The site on this target, a 2-oxoglutarate-Fe(II)-dependent oxygenase superfamily protein from Pseudomonadota, posed a mixed chemical problem. Hydrophobic side chains on its β-strands lay close to lysines and an arginine, so a binder had to cover a nonpolar surface while accommodating positive charge beside it. All structures and binding effects described here were computed, not measured.

Target sequence: MLLATAAWPLAFDMYLLRFSVGDEIPPHQDQVNNGEHHRVNIILKHAKEGGLFICHDAIYDSSRIKYFRPDQSVHQVTKIIQGSRYVFSIGWNRKA

Starting antibody Fv: VH: QVQLQQSGAELVRAGSSVKMSCKASGYSFTDNLMNWVKQRPGQGLEWIGYILVLFGFTSYNEKFKGKTTLTVDRSSSTAYMQLRSLTSEDAAVYFCAREDLSAEKEDSGVLESWGQGTTLTVSS VL: DIQMTQTTSSLSASLGDRVTISCRASQDIDKDLNWYQQKPDGTVKLLIYYADRLESGVPSRFSGSGSGTDYSLTISNLEHEDIATYFCQQGADLLPTFGGGTKLEIK

Predicted starting complex, target first:
């Protein structure tokens, strides 16, 4: 669910995301044509099984706080096997 | 050592508003969900809501939507709860309680540190 | 909503006793259950998290157990400082809920 967004000069987006059983995000890297894309994910609730965030070169990666560059880094969320995963996500662009 | 120091007891007239504070020290304030909990005499504990301190995102128990507003002042490491349109049902002790986003206790909703409570009395 | 039930509202026991406080969830919470102690002066502290993990600084005479819907807090070798009210709380969803509390008194 999109919570908020803004255009230049403070371009950002905010989402509240829910992942249900069977949901996944395959390994991928975002395409960004201008500047640097930054994202922080706060895990509000982990799934009981599956739903693991994997990004080997994340800038910061703890149990509930993930900070990474979607434009530079391959990232994924493994398939949810049991339970639901809830994430607060905020992204922004920074001019290079 | 994390410490949560809450503002002092309040005696407030029915129909008005009150704003109480919870000041954090001894730990990073921004890596937290600051939770608030209500305790009426003899009625146990009710979760009011939390604020995701870093971004100001709030989540409320539906029972308390419209009654309460949660805010933070990051520069003073202080969380606030405002209660509006006070009635006798609002007379209670209110706790702030810290849920650490970087701790290994994960996302089980563990309230690791509690303030001492703020007693609210409502006069007619 | 997940309802948490502590059917025993108060217990009376003697120093040195072993007491068990029960907590039941209205649905499977898969050990996402925490225990809190509220002293008579009103102060609250975490005792047990994730059903059976002891918080740092809590005496080892406290222990937790359970799975599914049924959980217990056990206090061995009861001491005077254990006079308190004990609350369970589930963290399995986005709406934390508490049991009604069990008040422990020592004769």
């Amino acid at each position: 669910m999109l919570l908020a967004t803004a255009a230049w000069p403070l371009a950002f987006d905010m989402y509240l995301l829910r992942f249900s059983v069977g949901d996944e995000i395959p390994p991928h890297q975002d395409q960004v044509n201008n500047g640097e894309h930054h994202r922080v994910n706060i895990i509000l609730k982990h799934a009981k099984e599956g739903g693991l965030f994997i990004c080997h070169d994340a800038i910061y990666d703890s149990s509930r706080i993930k900070y990474f560059r979607p434009d530079q880094s391959v990232h994924q969320v493994t398939k949810i096997i049991q339970g639901s995963r809830y994430v607060f996500s905020i992204g922004w662009n920074r001019k290079a | 050592q994390v410490q949560l120091q809450q503002s002092g007891a309040e005696l407030v007239r029915a129909g008005s508003s009150v704003k109480m504070s919870c000041k954090a020290s001894g730990y990073s304030f921004t890596d937290n969900l600051m939770n608030w909990v209500k305790q009426r005499p003899g009625q146990g504990l009710e979760w009011i809501g939390y604020i995701l301190v870093l971004f100001g995102f709030t989540s409320y128990n539906e029972k308390f939507k419209g009654k309460t507003t949660l805010t933070v002042d990051r520069s003073s490491s202080t969380a606030y709860m405002q209660l509006r349109s006070l009635t006798s049902e609002d007379a209670a002790v209110y706790f702030c309680a810290r849920e650490d986003l970087s701790a290994e206790k994960e996302d089980s909703g563990v309230l690791e540190s509690w303030g001492q409570g703020t007693t609210l009395t409502v006069s007619s | 909503d997940i309802q948490m039930t502590q059917t025993t509202s108060s217990l009376s026991a003697s120093l040195g006793d072993r007491v068990t406080i029960s907590c039941r969830a209205s649905q499977d919470i898969d050990k996402d259950l925490n225990w809190y102690q509220q002293k008579p002066d009103g102060t609250v502290k975490l005792l047990i998290y994730y059903a059976d993990r002891l918080e740092s600084g809590v005496p080892s005479r406290f222990s937790g157990s359970g799975s599914g819907t049924d959980y217990s807090l056990t206090i061995s070798n009861l001491e005077h400082e254990d006079i308190a009210t004990y609350f369970c709380q589930q963290g399995a969803d986005l709406l934390p809920t508490f049991g009604g509390g069990t008040k422990l008194e020592i004769k």

Binder residues carry the prefix H: or L: for the heavy or light chain, and target residues have no prefix. Numbering is sequential along each chain and follows no antibody scheme. Each candidate was made from, and compared with, the best design up to that point, called the template.

## Candidate 1: H: unchanged, L:D30→L and L:D32→Y

Both substitutions lay in CDR-L1, where L:D30 packed against target K48 and L:D32 formed salt bridges with K45 and K48. The candidate ranked far worse than the starting design.

No reliable pose was obtained. Placing larger, uncharged side chains beside the lysines may have crowded them and weakened the local charge pairing, but the effects of the two substitutions could not be separated.

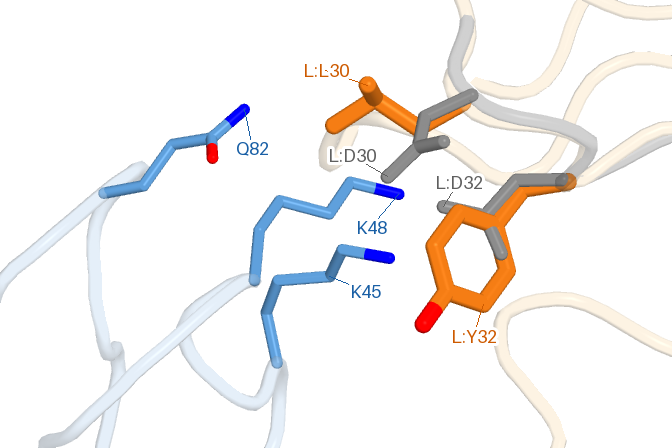
L:D30→L and L:D32→Y are overlaid on the earlier pose near K45, K48 and Q82, with old side chains in gray, new ones in orange and target residues in blue. Only one of the repeated predictions is pictured each time, with dashes for its possible hydrogen bonds; a bond that most other predictions lack is treated as absent in the text.

## Candidate 2: H:D100→V and H:S102→N

In CDR-H3, H:D100 only grazed R64, and H:S102 made similarly faint contact with Y60. The calculation strongly disfavored this pair of substitutions.

The binder could not be placed with confidence, and such marginal contacts did not explain the loss. Either substitution might have altered the loop that presented H:E99 to R64 and H:L101 to I42, R64 and I65.

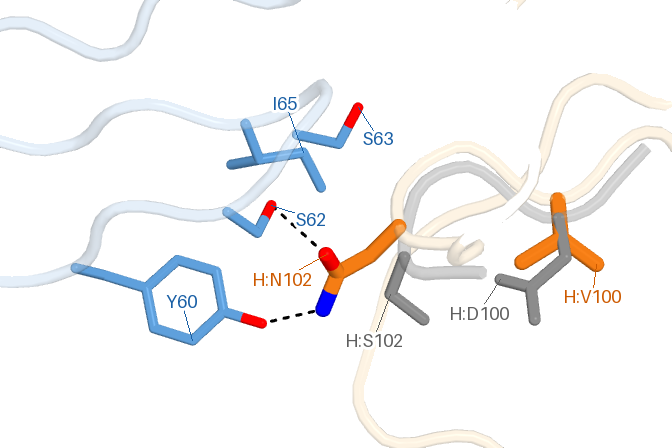
H:D100→V and H:S102→N are shown with target Y60, S62, S63 and I65.

## Candidate 3: L:L94→M

L:L94, in CDR-L3, packed against the strand residue Y86. With methionine in its place, predicted affinity increased, and the candidate became the template.

L:M94 kept the Y86 contact and also reached L44. Methionine is hydrophobic like leucine but longer and unbranched, which probably let it lie across both side chains.

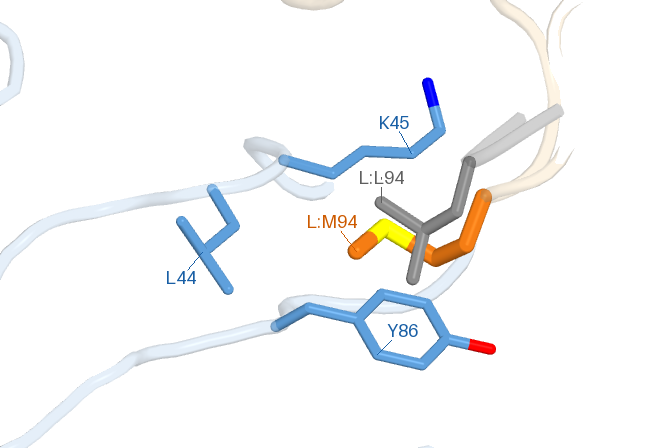
L:L94→M is shown with target L44, K45 and Y86.

## Candidate 4: L:D93→L

The adjacent CDR-L3 residue, L:D93, had only slight contact with K45. The leucine variant was a much poorer predicted binder and was not kept.

It gave no dependable pose. The aspartate may have contributed through loop conformation or longer-range attraction to the lysine, but its direct contacts did not account for the result.

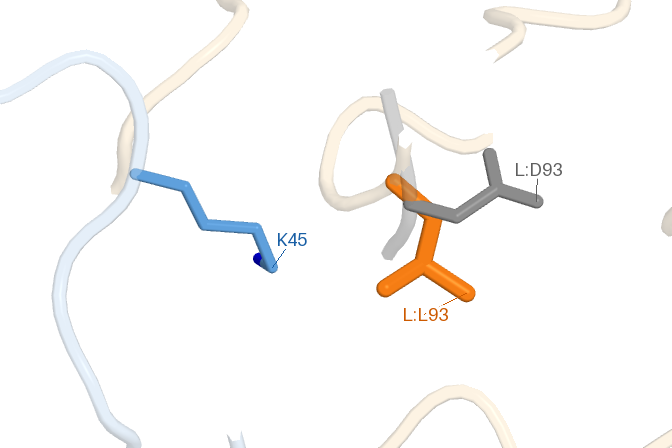
L:D93→L is overlaid on the earlier pose beside target K45.

## Candidate 5: L:D32→W

Tryptophan replaced the CDR-L1 aspartate that bridged to K45 and K48. This substitution was predicted to weaken binding, and the template was retained.

L:W32 made no persistent contact with the target. The large indole ring may have been hard to accommodate beside the lysines, although this candidate alone could not distinguish added bulk from lost charge.

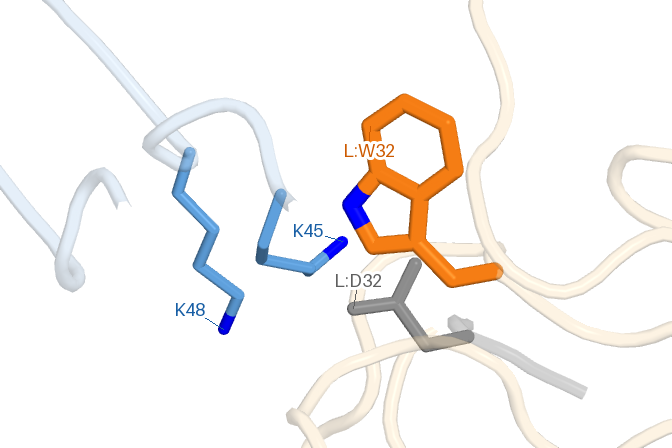
L:D32→W is shown with target K45 and K48.

## Candidate 6: H:L33→H

In the template, H:L33 of CDR-H1 rested against L44. Histidine at this position ranked far worse.

The calculation found no convincing arrangement of the complex. A flat, polar imidazole was probably a poor replacement for an aliphatic side chain facing a hydrophobic strand residue.

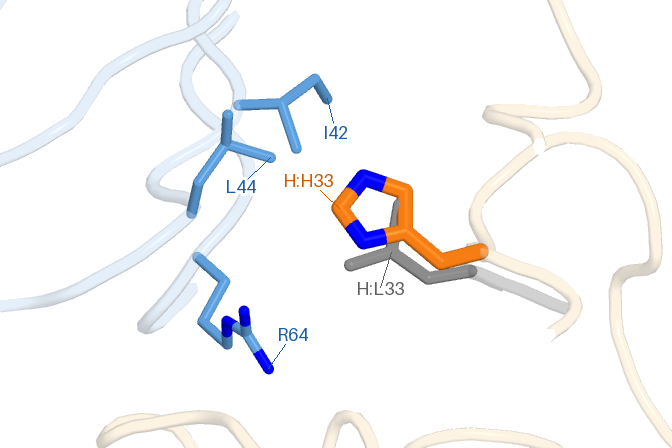
H:L33→H is overlaid on the earlier pose near target I42, L44 and R64.

## Candidate 7: H:S108→D and L:A92→D

H:S108, in CDR-H3, lightly touched L44, K45 and R64, while L:A92, in CDR-L3, just reached K45. The calculation favored the double substitution, and both aspartates were carried forward in the new template.

H:D108 packed against K45, H46 and R64, hydrogen-bonded to the backbone and side chain of H46, and formed a salt bridge with R64. It thereby took over much of the role that H:D107 had held in the starting design. L:D92 formed a salt bridge with K48. Both carboxylates plausibly complemented the basic patch, but neither was tested alone, so the gain belonged to the pair.

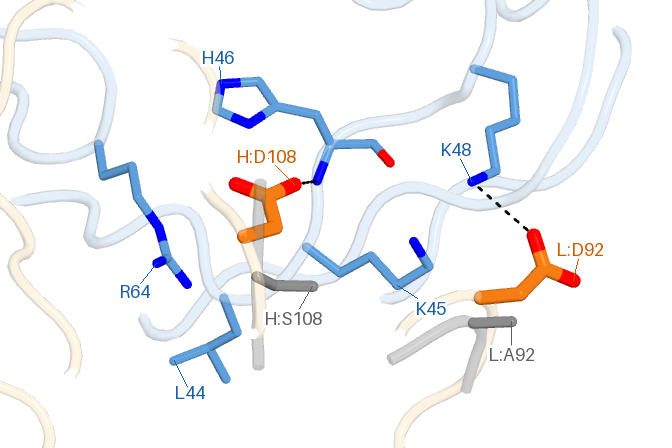
H:S108→D and L:A92→D are shown with target L44, K45, H46, K48 and R64.

## Candidate 8: H:D108→L

Leucine replaced the newly introduced aspartate that engaged K45, H46 and R64. Predicted affinity decreased sharply.

H:L108 retained only the packing against K45. Leucine has a similar branched shape but can neither accept hydrogen bonds nor pair with arginine, which suggested that the position needed polar chemistry. Because serine was not restored, this result did not apportion the gain in candidate 7.

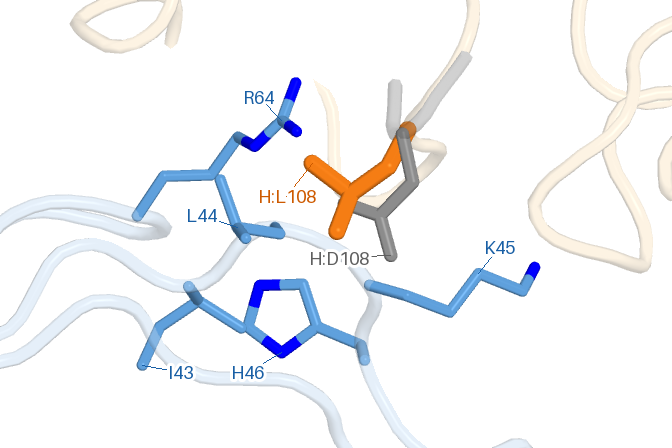
H:D108→L is shown with target I43, L44, K45, H46 and R64.

## Candidate 9: L:D32→W and L:D93→L

Two earlier substitutions were combined on the current template, in which L:D32 paired with K45 and K48 and L:D93 grazed K45. The combination was a poorer predicted binder and was set aside.

L:W32 packed against K45, L:L93 against L44 and Y86, and H:L33 against L44. Besides the L:D32 salt bridges, the interface lost the hydrogen bond from L:D30 to Q82, the L:G91 backbone hydrogen bond to K45 and the L:D92 salt bridge with K48. The added packing apparently did not offset this wider disruption. Why the penalty was milder than for L:D93→L alone was unclear, since the template had also changed.

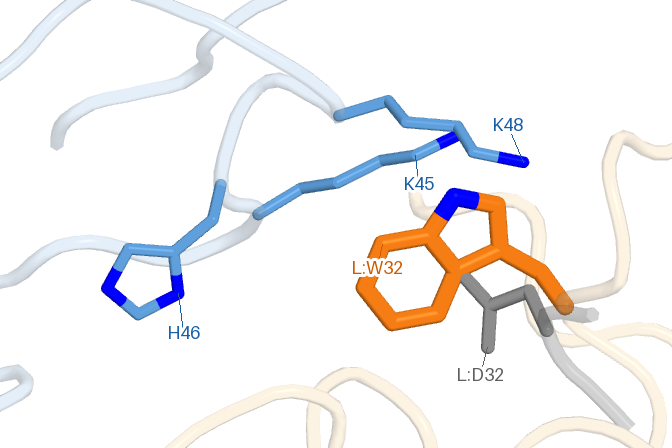
The L:D32→W substitution is shown with target K45, H46 and K48.

## Candidate 10: H:D107→F

In this template, H:D107 of CDR-H3 was only in marginal contact with R64. Phenylalanine left the ranking essentially unchanged and was not adopted.

H:F107 likewise only brushed R64. Elsewhere, the H:A103 backbone gained a hydrogen bond to S63 and H:D108 a salt bridge with K45, without a net predicted benefit. With H:D108 occupying the site at H46, position H:107 appeared free to accept a very different side chain.

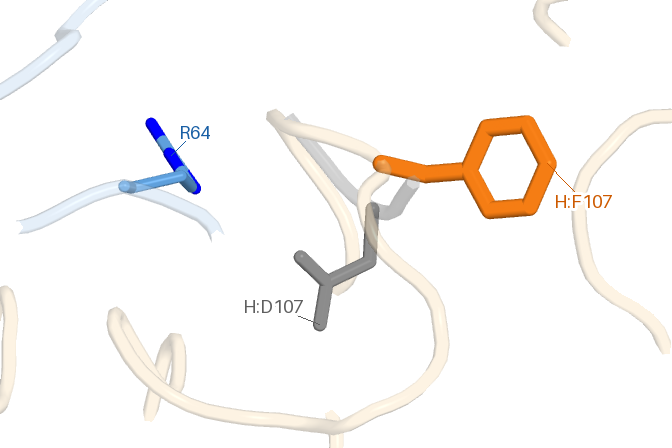
H:D107→F is shown with target R64.

## Candidate 11: H:E99→D

This substitution shortened the CDR-H3 side chain that formed a salt bridge with R64. The calculation neither favored nor disfavored it, so the template kept glutamate.

H:D99 preserved the salt bridge, and H:L33 gained contact with L44. The flexible arginine could probably meet a carboxylate at either length.

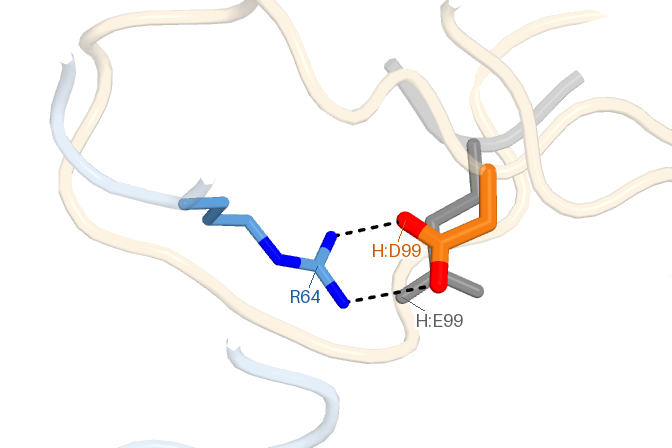
H:E99→D is shown with target R64.

## Candidate 12: H:F55→L

H:F55, in CDR-H2, covered the strand residues V40, F88 and I90. Leucine there was predicted to weaken binding greatly.

H:L55 still touched F88 and I90 but no longer reached V40. Hydrophobicity alone seemed insufficient, and the broader phenyl ring was probably needed to span the patch.

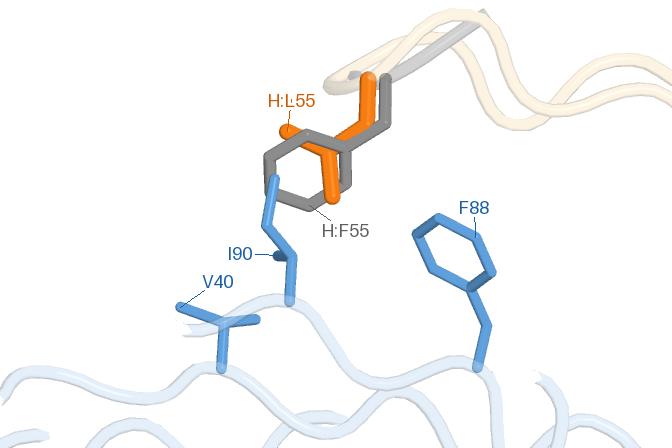
H:F55→L is shown with target V40, F88 and I90.

## Candidate 13: H:L52→K

Also in CDR-H2, H:L52 sat against I42 and F88. The lysine variant ranked far below the template.

No trustworthy pose emerged. A long, charged side chain was likely a poor fit for this nonpolar position, where burying the amine would carry a desolvation cost.

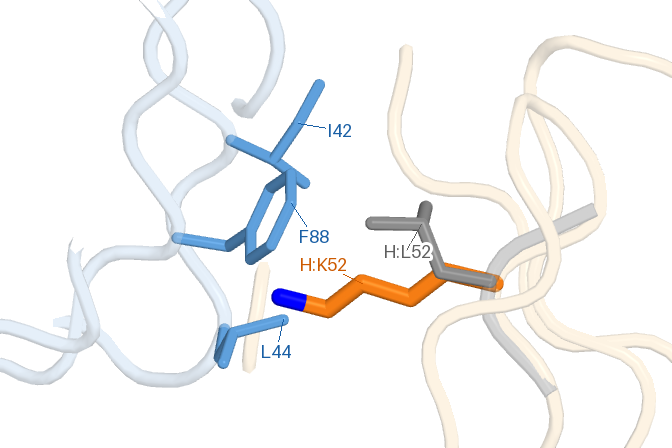
H:L52→K is overlaid on the earlier pose near target I42, L44 and F88.

## Candidate 14: H:L52→F

The same leucine, in contact with I42 and F88, was exchanged for phenylalanine. The candidate was strongly disfavored by the calculation.

Its binding mode was again unresolved. As phenylalanine preserved the hydrophobic character, the two variants together suggested a tight space that required the size and shape of leucine.

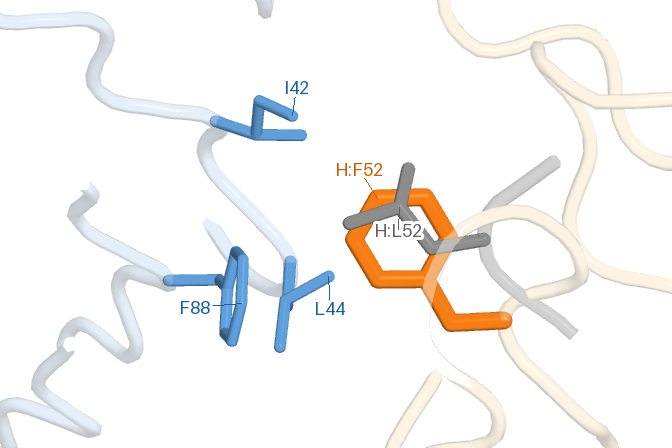
H:L52→F is shown with target I42, L44 and F88.

## Candidate 15: L:D32→A

Alanine removed the carboxylate through which L:D32 paired with K45 and K48. Predicted affinity stayed about the same, and the template was kept.

L:A32 had no stable target contact, and the hydrogen bond from L:D30 to Q82 also disappeared. The L:D32 salt bridges thus appeared dispensable in this template, perhaps because L:D92 also paired with K48. Bulk was a likelier explanation than lost charge for the tryptophan results, although candidate 5 had been made before L:D92 was present.

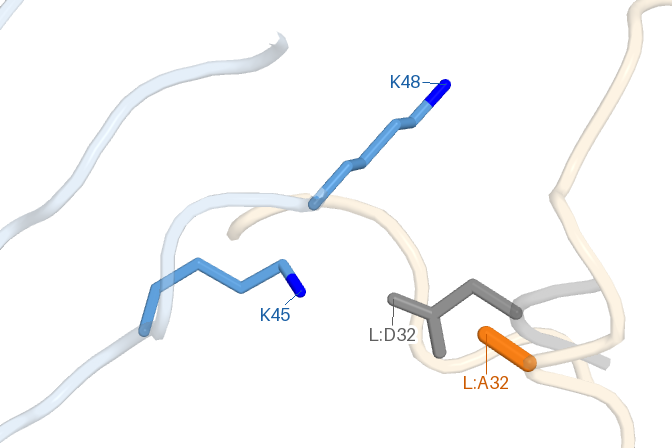
L:D32→A is shown with target K45 and K48.

## Candidate 16: H:T30→I and H:V110→Y

Neither H:T30 in CDR-H1 nor H:V110 in CDR-H3 had sustained contact with the target. The candidate ranked level with the template and did not replace it.

The new side chains also stayed clear of the target. H:D108 lost its packing against H46 and its salt bridge with R64, while H:L33 gained contact with L44, H:E99 packed against R64, and the H:L101 backbone hydrogen-bonded to S63. These shifts may have offset one another.

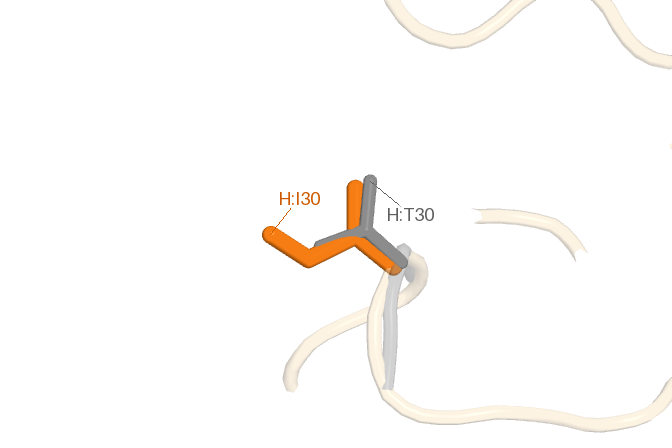
H:T30→I is shown, with no target residue close enough to be drawn.

## Final design and site preferences

The best design was candidate 7, which carried L:L94→M, H:S108→D and L:A92→D. It ranked far better than the starting design, and its interface was predicted with moderate confidence.

Final sequence: VH: QVQLQQSGAELVRAGSSVKMSCKASGYSFTDNLMNWVKQRPGQGLEWIGYILVLFGFTSYNEKFKGKTTLTVDRSSSTAYMQLRSLTSEDAAVYFCAREDLSAEKEDDGVLESWGQGTTLTVSS VL: DIQMTQTTSSLSASLGDRVTISCRASQDIDKDLNWYQQKPDGTVKLLIYYADRLESGVPSRFSGSGSGTDYSLTISNLEHEDIATYFCQQGDDMLPTFGGGTKLEIK

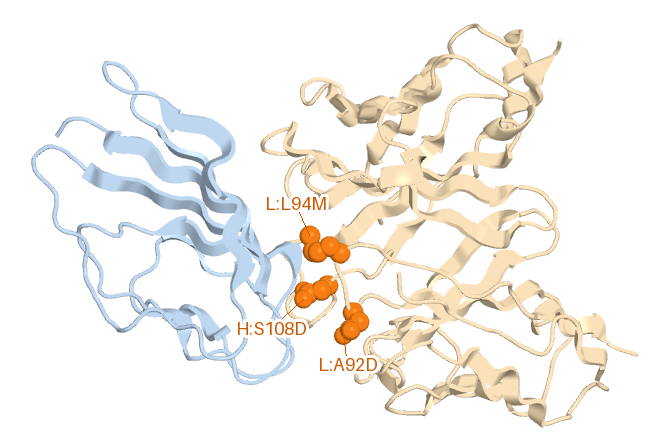
The final complex is shown with the target in pale blue, the binder in pale orange and the side chains that differ from the start as orange spheres.

On the hydrophobic strands, the predictions favored closely fitted nonpolar side chains: leucine at H:52 against I42 and F88, phenylalanine at H:55 across V40, F88 and I90, methionine at L:94 over L44 and Y86, and leucine at H:33 near L44. H:F57, against L3 and F88, and H:L101, against I42, R64 and I65, added packing but were not varied.

At the basic patch, the predictions favored aspartate at H:108, facing H46 and R64, together with aspartate at L:92, facing K48. Either acidic residue served at H:99. Aspartate or alanine sufficed at L:32, and H:107 tolerated phenylalanine once H:D108 was present.

The calculations argued against lysine or phenylalanine at H:52, histidine at H:33, leucine at H:55 or H:108, and a large aromatic at L:32. They also disfavored changing L:D93 to leucine or altering H:D100 and H:S102 together, so faint contact did not mark a position as free to change. Overall, the predictions favored a binder that matched the strands in shape and placed carboxylates against the neighboring basic residues.